# Nanobody mutants against an acyl carrier protein

The target is an acyl carrier protein from Alphaproteobacteria, one of the small proteins that shuttle growing acyl chains between enzymes. The site is mostly helical, with a hydrophobic patch of phenylalanine, valine, methionine and leucines bordered by glutamates.

Target sequence: MKAKIREIVAKTVELPGGIDRLTDTSDLYEAGMTSFGSVQLMLALEEAFDVEFPERMLNRKLFSSLATISAALEELAPAGAEG

Starting nanobody: QVQLQESGGGLVQPGGSLRLSCAASGFTSDRFVLSWVRQAPGEGREWVSSISWSLGVTWYADSVKGRFTIARDNVKNTLYLLMDSLKSDDTAVYYCAKLDYGGGGSQFLYWGQGTQVTVSS

A model of the two together, with the target as the first chain:
Amino acid sequence: MKAKIREIVAKTVELPGGIDRLTDTSDLYEAGMTSFGSVQLMLALEEAFDVEFPERMLNRKLFSSLATISAALEELAPAGAEG
Amino acid sequence: QVQLQESGGGLVQPGGSLRLSCAASGFTSDRFVLSWVRQAPGEGREWVSSISWSLGVTWYADSVKGRFTIARDNVKNTLYLLMDSLKSDDTAVYYCAKLDYGGGGSQFLYWGQGTQVTVSS
Repeated sequence: MKAKIREIVAKTVELPGGIDRLTDTSDLYEAGMTSFGSVQLMLALEEAFDVEFPERMLNRKLFSSLATISAALEELAPAGAEG
Repeated sequence: QVQLQESGGGLVQPGGSLRLSCAASGFTSDRFVLSWVRQAPGEGREWVSSISWSLGVTWYADSVKGRFTIARDNVKNTLYLLMDSLKSDDTAVYYCAKLDYGGGGSQFLYWGQGTQVTVSS
């Protein structure tokens, strides 16, 4: 799951230093993700994992790191979600 | 068919305000993102703001945050952009557009015809 999330972030969001230097807990906004980037990432994740993020999850915290994204996706798609 | 039609543009002085409207129809679900995108003369298209239709969650470009407000009215199926503290560099054609899920990245596939906003001193 986290490997697939890393691929989607790398394809969707332009990060100045690239994704490879980031740990699972690294802050994506501090790494250079823009507000538009988070919208694009939301849509890419919903498509790739066939999920719909509820309103309670759609805040700055959700897209703050690979770990927070992974946790949200595991809550929404407990079966069939493989990277 | 998805249909998007903008209105409410015009000529305004710096510091002024406008409200843009976008009549939206033809969607098969309420799970989509509508956006305002603008294009200034001689420039590419610039994303301004987005709203999740069903949830009302909003996003803004840094250049407009604090000055512009995106809103929707589910009853009238209308998207709004409330623009305050307008500057000359806000002059552009403003488009209502649907951000698409396809292709593993986002693309704007459905566009209105645009409404002109001119901020001139």

All structures and binding effects here come from a prediction model, and none from a laboratory measurement. Residues are numbered sequentially along each chain, without an antibody numbering scheme.

At the start, the nanobody's Val33, Trp47, Trp59, Leu99 and Phe108 cover target Phe36, Val39, Met42 and Leu43, while its Arg31 and Tyr101 reach target Glu52 and Glu46, respectively. Every mutation is in the nanobody. Each mutant is built on and compared with the parent, meaning the best design so far, and replaces it only by ranking higher.

## Tyr101→Ser

Tyr101→Ser, in CDR3, is predicted to leave the stability of the complex about unchanged. The tyrosine lies against target Leu43 and Glu46 and hydrogen-bonds to the glutamate, whereas serine keeps only the Leu43 contact. The ring and its hydrogen bond apparently contribute little net stability.

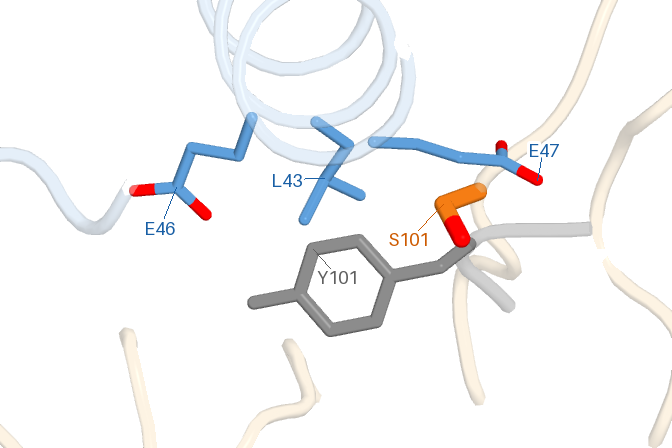
Tyr101→Ser near target Leu43, Glu46 and Glu47, with the old side chain in gray, the new one in orange and target residues in blue. These views use one predicted model apiece and draw its polar contacts as dashes; some don't hold up in repeat predictions, and the text doesn't count them.

## Arg31→Lys

In CDR1, Arg31→Lys has a roughly neutral predicted effect. Lysine preserves both the packing and the salt bridge with target Glu52, so either long, positive side chain seems to serve. Nanobody Tyr101 loses contact with target Leu43 at no evident cost.

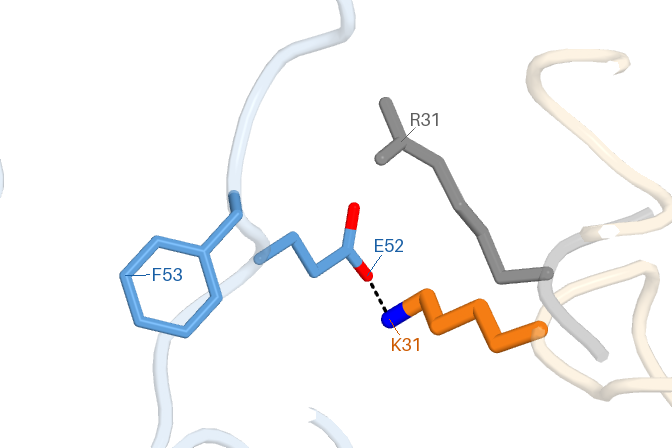
Arg31→Lys beside target Glu52 and Phe53.

## Trp59→Gln

Trp59→Gln, in CDR2, is predicted to destabilize the complex severely. The parent's indole covers target Val39 and Met42, while the mutant cannot be placed reliably on the target. A smaller, polar side chain probably cannot replace that broad hydrophobic surface.

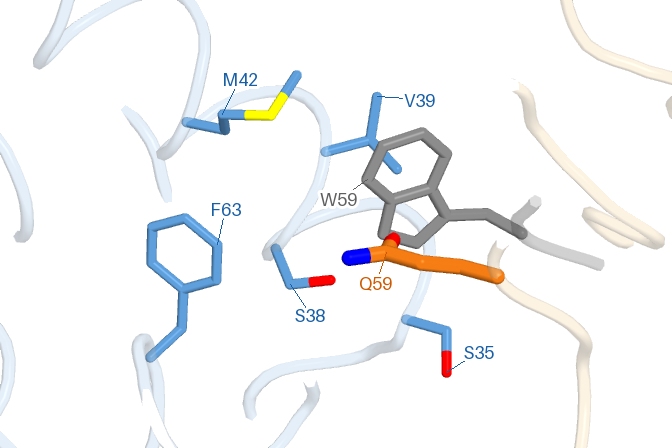
Trp59→Gln with target Ser35, Ser38, Val39, Met42 and Phe63.

## Leu55→Phe + Val57→Ile

The CDR2 pair Leu55→Phe + Val57→Ile is predicted to destabilize the complex. Leu55 only grazes the target, whereas phenylalanine rests against target Glu52, Pro54 and Glu55. Isoleucine keeps Val57's contact with target Leu58 but loses target Glu55. Nanobody Arg31 also loses its salt bridge to target Glu52, which may explain the cost, though neither mutation can be blamed individually.

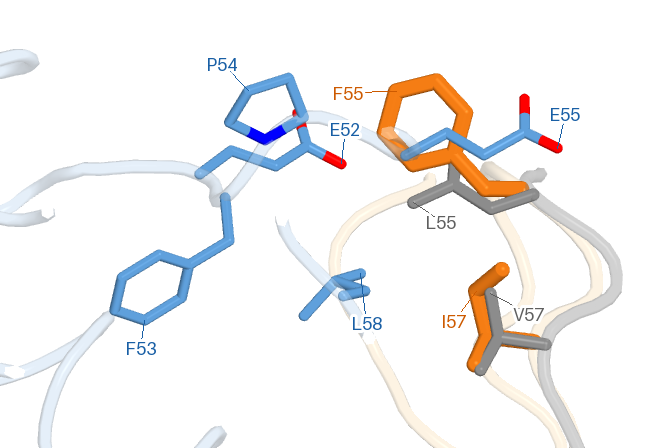
Leu55→Phe + Val57→Ile alongside target Glu52, Phe53, Pro54, Glu55 and Leu58.

## Phe108→Trp

Predicted stability stays much the same with Phe108→Trp in CDR3. Both rings lie against target Phe36, and the larger one finds no additional partner. Phenylalanine appears sufficient for this aromatic contact.

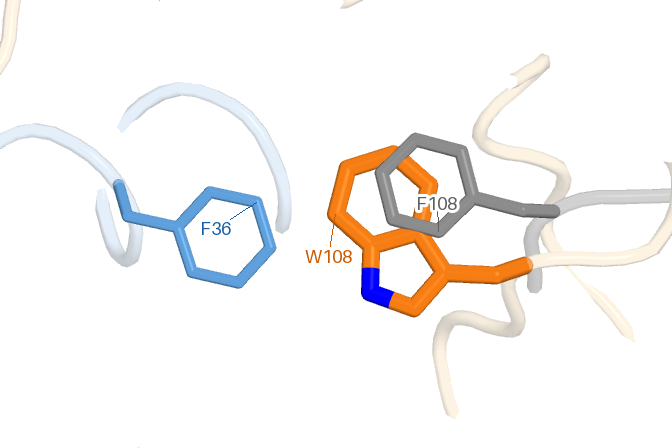
Phe108→Trp next to target Phe36.

## Gly104→Asn

Gly104→Asn, in CDR3, is predicted neither to stabilize nor to destabilize the complex appreciably. A glancing contact with target Thr12 gives way to an equally light one with target Lys11, which suggests a peripheral position with room for a side chain.

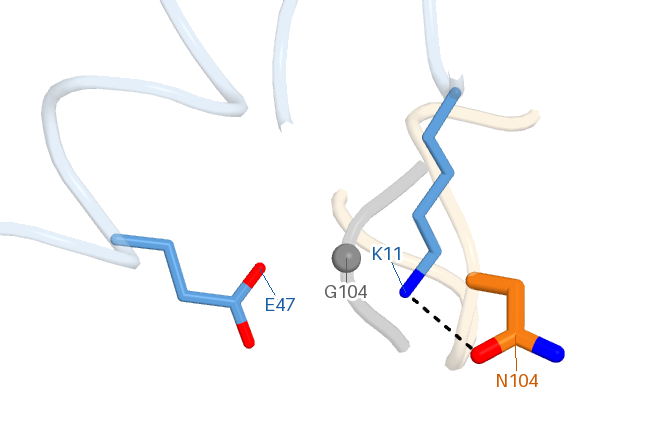
Gly104→Asn with target Lys11 and Glu47.

## Arg31→Ile

Arg31→Ile is predicted to destabilize the complex. Isoleucine cannot form arginine's salt bridge with target Glu52, and no dependable binding arrangement emerges. Since lysine is tolerated, the likely deficit is a positive charge with enough reach.

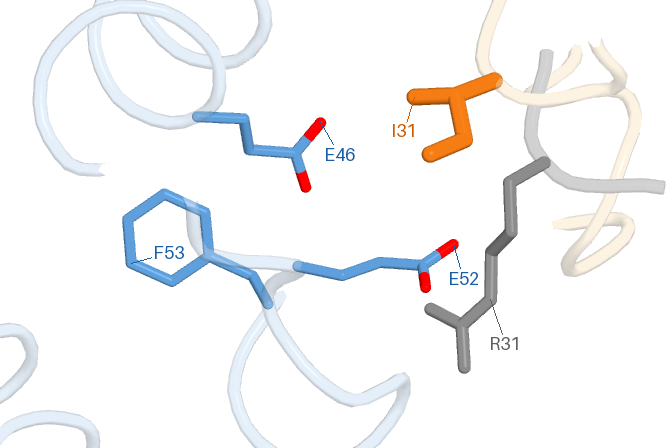
Arg31→Ile with target Glu46, Glu52 and Phe53.

## Gly104→Glu

The prediction for Gly104→Glu is that it destabilizes the complex. Like asparagine, glutamate brushes target Lys11 in place of Thr12. Nanobody Tyr101 leaves target Leu43, but that also happens harmlessly with Arg31→Lys, so the contacts do not explain the result. Negative charge may be unwelcome near this glutamate-rich site.

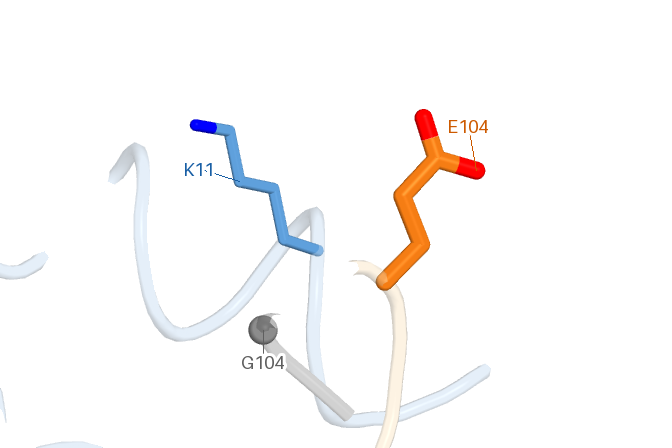
Gly104→Glu near target Lys11, with the parent superimposed on the mutant's pose.

## Tyr101→Asn

Tyr101→Asn makes little difference to predicted stability. Asparagine behaves like serine, staying against target Leu43 while giving up the packing and hydrogen bond with target Glu46. Water may satisfy that carboxylate about as well as the tyrosine does.

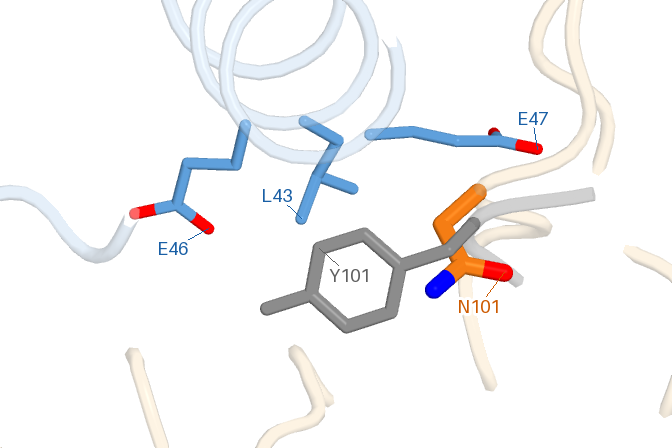
Tyr101→Asn beside target Leu43, Glu46 and Glu47.

## Tyr101→Lys

With Tyr101→Lys, the complex is predicted to be about as stable as before. Lysine trades target Leu43 and Glu46 for Glu47, though without a salt bridge despite the opposite charges. The starting design is still the parent.

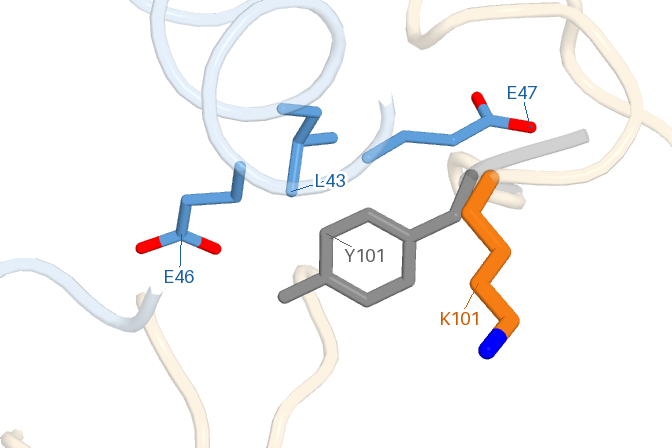
Tyr101→Lys with target Leu43, Glu46 and Glu47.

## Ser52→Leu

Ser52→Leu, in CDR2, is predicted to stabilize the complex. Serine has no consistent partner, while leucine just reaches target Met42 and Leu58. Nanobody Arg31 also gains a hydrogen bond to the backbone of target Phe53. The benefit may combine extra hydrophobic cover with better seating of CDR1. This mutant becomes the parent.

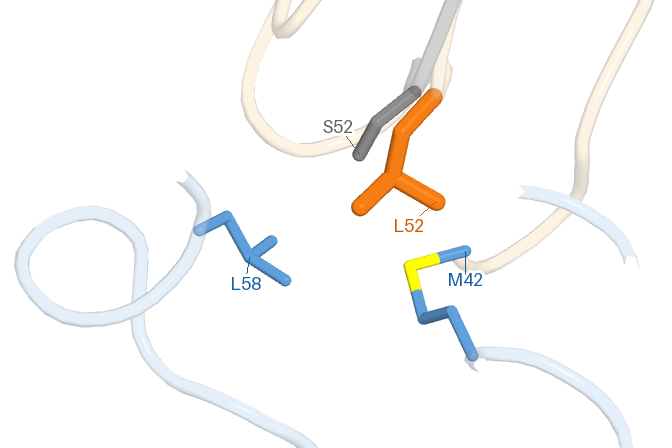
Ser52→Leu near target Met42 and Leu58.

## Tyr101→Phe

Tyr101→Phe is predicted to be essentially neutral. In the new parent, tyrosine lies along target Leu43, Ala44 and Glu47, and phenylalanine does the same, so the hydroxyl looks dispensable. Nanobody Val33 loses its contact with target Leu43 without a clear penalty.

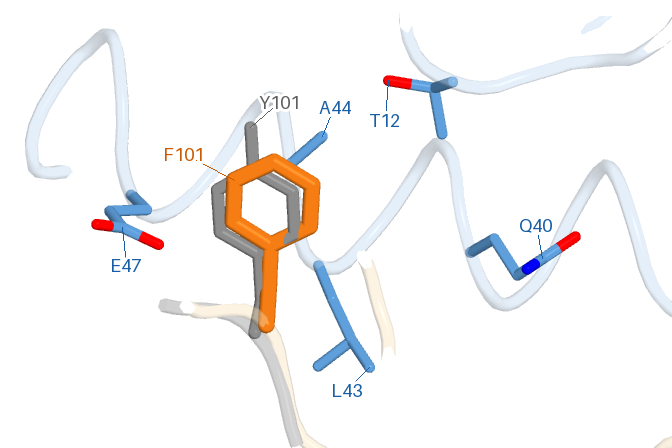
Tyr101→Phe with target Thr12, Gln40, Leu43, Ala44 and Glu47.

## Arg31→Gln

Arg31→Gln is predicted to destabilize the complex greatly. In this parent, arginine forms salt bridges with target Glu46 and Glu52 and hydrogen-bonds to the target's Phe53 backbone. With glutamine, the nanobody's placement becomes uncertain. An amide can donate hydrogen bonds but is neutral, which again points to charge as the requirement.

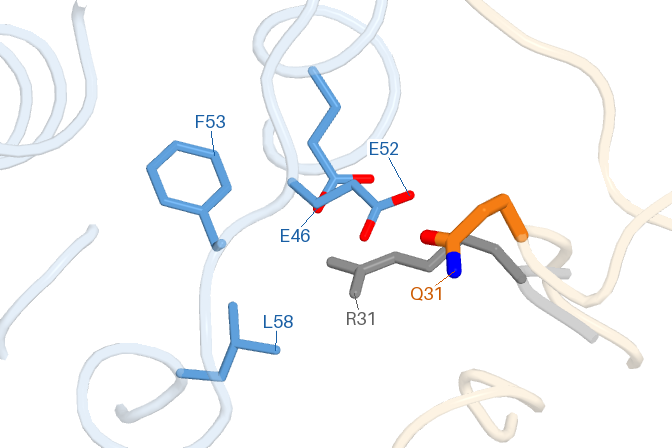
Arg31→Gln with target Glu46, Glu52, Phe53 and Leu58.

## Tyr101→His

Computed stability hardly moves with Tyr101→His. Histidine retains the contacts with target Leu43 and Ala44, and hydrogen-bonds to target Glu47 where tyrosine simply rests against it. A polar bond from this position again seems worth little.

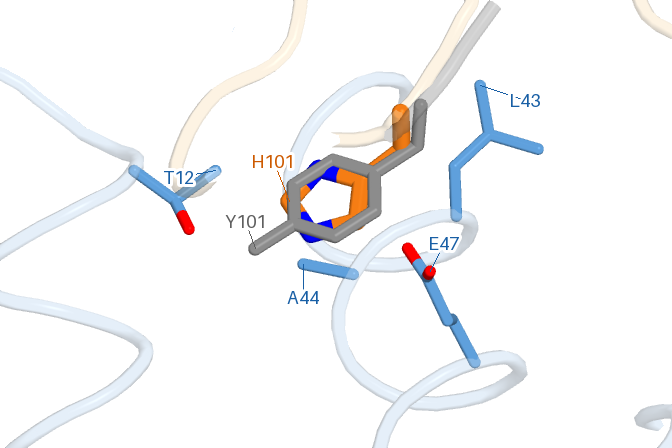
Tyr101→His near target Thr12, Leu43, Ala44 and Glu47.

## Ser106→Pro

In CDR3, Ser106→Pro is predicted to stabilize the complex. Serine touches and hydrogen-bonds to target Gln40. Proline gives up that bond but nestles among target Thr12, Gln40, Leu43 and Ala44. Nanobody Leu99 also reaches target Gln40, while Tyr101 leaves target Leu43. Broader packing, perhaps with a stiffer loop, plausibly outweighs the lost bond. Pro106 joins Leu52 in the parent.

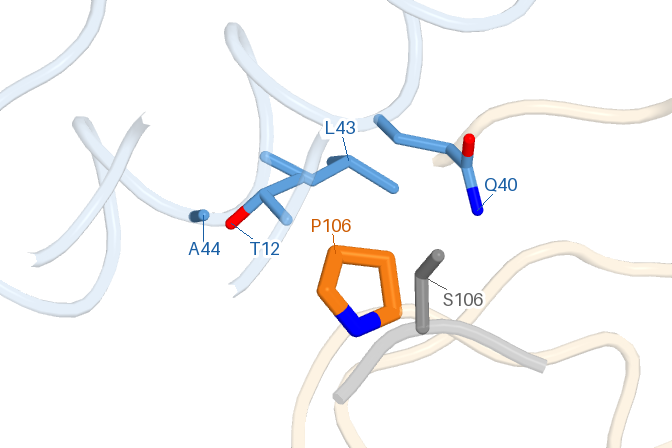
Ser106→Pro among target Thr12, Gln40, Leu43 and Ala44.

## Gly105→Ile

Gly105→Ile, in CDR3, leaves predicted stability about level. Glycine makes no lasting contact, whereas isoleucine leans on target Lys11, and nanobody Pro106 gains a backbone hydrogen bond to target Gln40. These additions bring no clear advantage, so glycine stays.

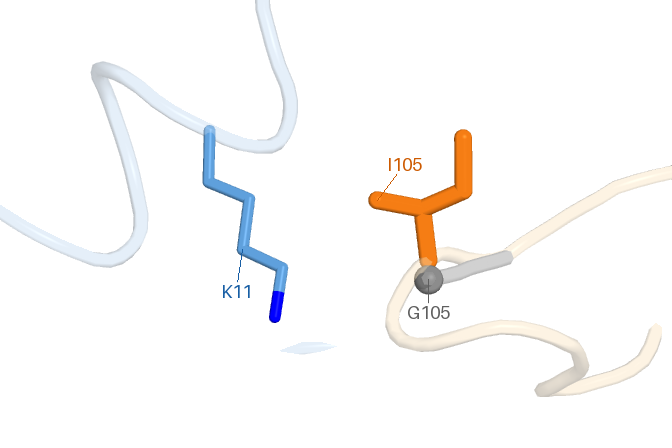
Gly105→Ile beside target Lys11.

## Ser29→Thr + Gly102→Val

Together, Ser29→Thr + Gly102→Val, in CDR1 and CDR3 respectively, are predicted to stabilize the complex. Neither position holds a target contact before or after. Elsewhere, nanobody Tyr60 gains a backbone hydrogen bond to target Ser35, while Val33, Leu99 and Pro106 lose touch with target Leu43, Gln40 and Ala44, respectively.

These exchanges do not clearly explain the gain. The β-branched side chains might restrain their loops, but their separate effects are unknown. Both are carried into the parent.

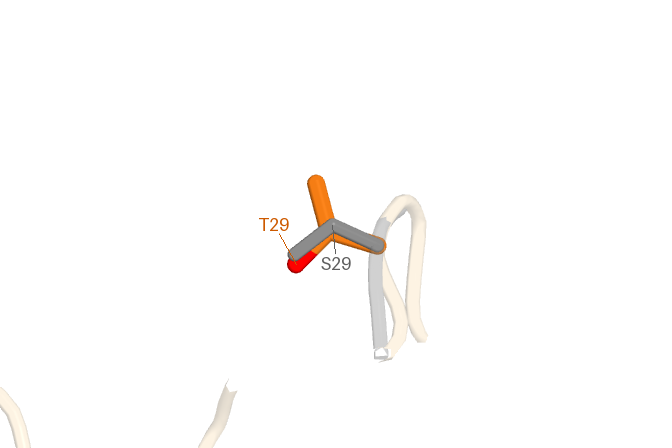
Ser29→Thr, with no target residue near enough to be drawn.

## Leu99→Ile + Tyr101→Lys

Leu99→Ile + Tyr101→Lys, both in CDR3, are predicted to destabilize the complex. Isoleucine still meets target Phe36 and Leu43, while lysine keeps target Glu47 but loses Ala44. Nanobody Val33 regains target Leu43, Pro106 trades target Thr12 for Ala44, and Tyr60 loses its bond to target Ser35. Lysine alone is neutral in the starting design, which casts suspicion on isoleucine, but the different parent leaves the cause unresolved.

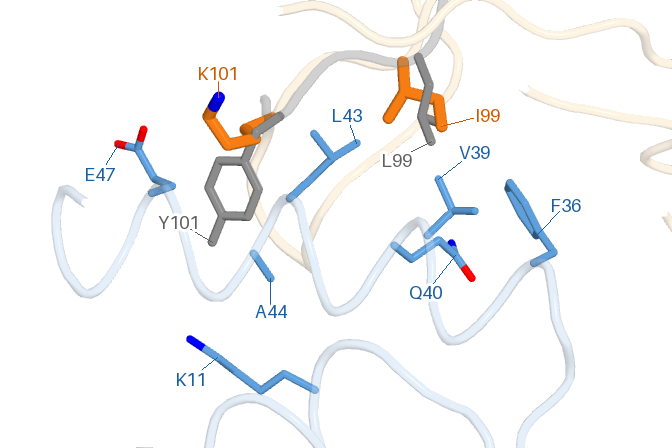
Leu99→Ile + Tyr101→Lys with target residues including Phe36, Leu43, Ala44 and Glu47.

## Leu52→Phe

Leu52→Phe is predicted to destabilize the complex markedly. Leucine sits against target Met42, whereas phenylalanine also reaches target Val39 and Leu43, and the nanobody shifts. Its Ser50 picks up target Phe36, and Trp59 touches and hydrogen-bonds to target Ser35. Meanwhile its Trp47, Leu55 and Val57 lose target Ser35, Glu55 and Leu58, respectively. The ring is probably too bulky for the parent's binding arrangement, and leucine stays.

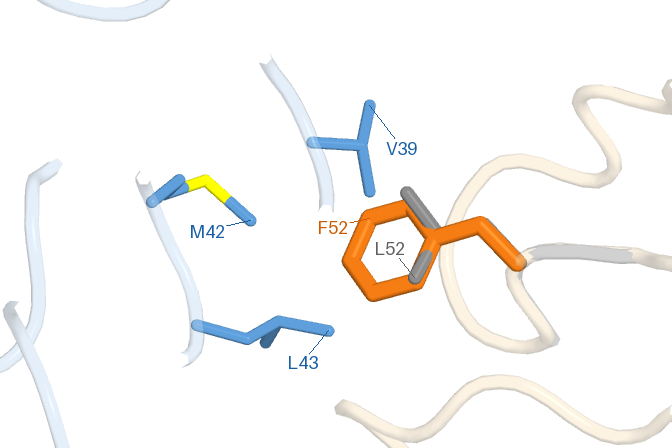
Leu52→Phe near target Val39, Met42 and Leu43, with the parent superimposed on the mutant's pose.

## The best design and what the target favors

The top-ranked design carries Ser29→Thr + Ser52→Leu + Gly102→Val + Ser106→Pro. Its complex is predicted to be far more stable than the starting one, and its interface is modelled with confidence.

Final nanobody: QVQLQESGGGLVQPGGSLRLSCAASGFTTDRFVLSWVRQAPGEGREWVSSILWSLGVTWYADSVKGRFTIARDNVKNTLYLLMDSLKSDDTAVYYCAKLDYVGGGPQFLYWGQGTQVTVSS

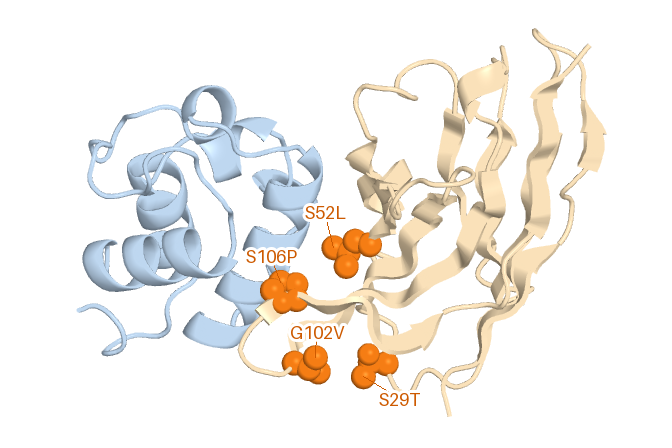
The final complex, with the target in pale blue, the nanobody in pale orange and side chains that differ from the start as orange spheres.

The predictions favor a long, positive side chain at nanobody position 31, facing target Glu46 and Glu52, and tryptophan at 59, over target Val39 and Met42. Nanobody Trp47, Leu99 and an aromatic residue at 108 surround target Phe36. A medium-sized aliphatic residue, leucine, is preferred at nanobody position 52 against target Met42, as is proline at 106 against target Thr12 and Gln40. The nanobody's Thr29 and Val102 are favored as a pair, while position 101 accepts varied single substitutions.

The predictions argue against removing the charge at nanobody position 31, replacing Trp59 with a smaller polar residue, crowding position 52 with a ring, or placing glutamate at 104. They also disfavor the pairs Leu55→Phe + Val57→Ile and Leu99→Ile + Tyr101→Lys. Overall, they favor close hydrophobic cover of the target's helical patch that leaves the charge pairing at its acidic edge intact.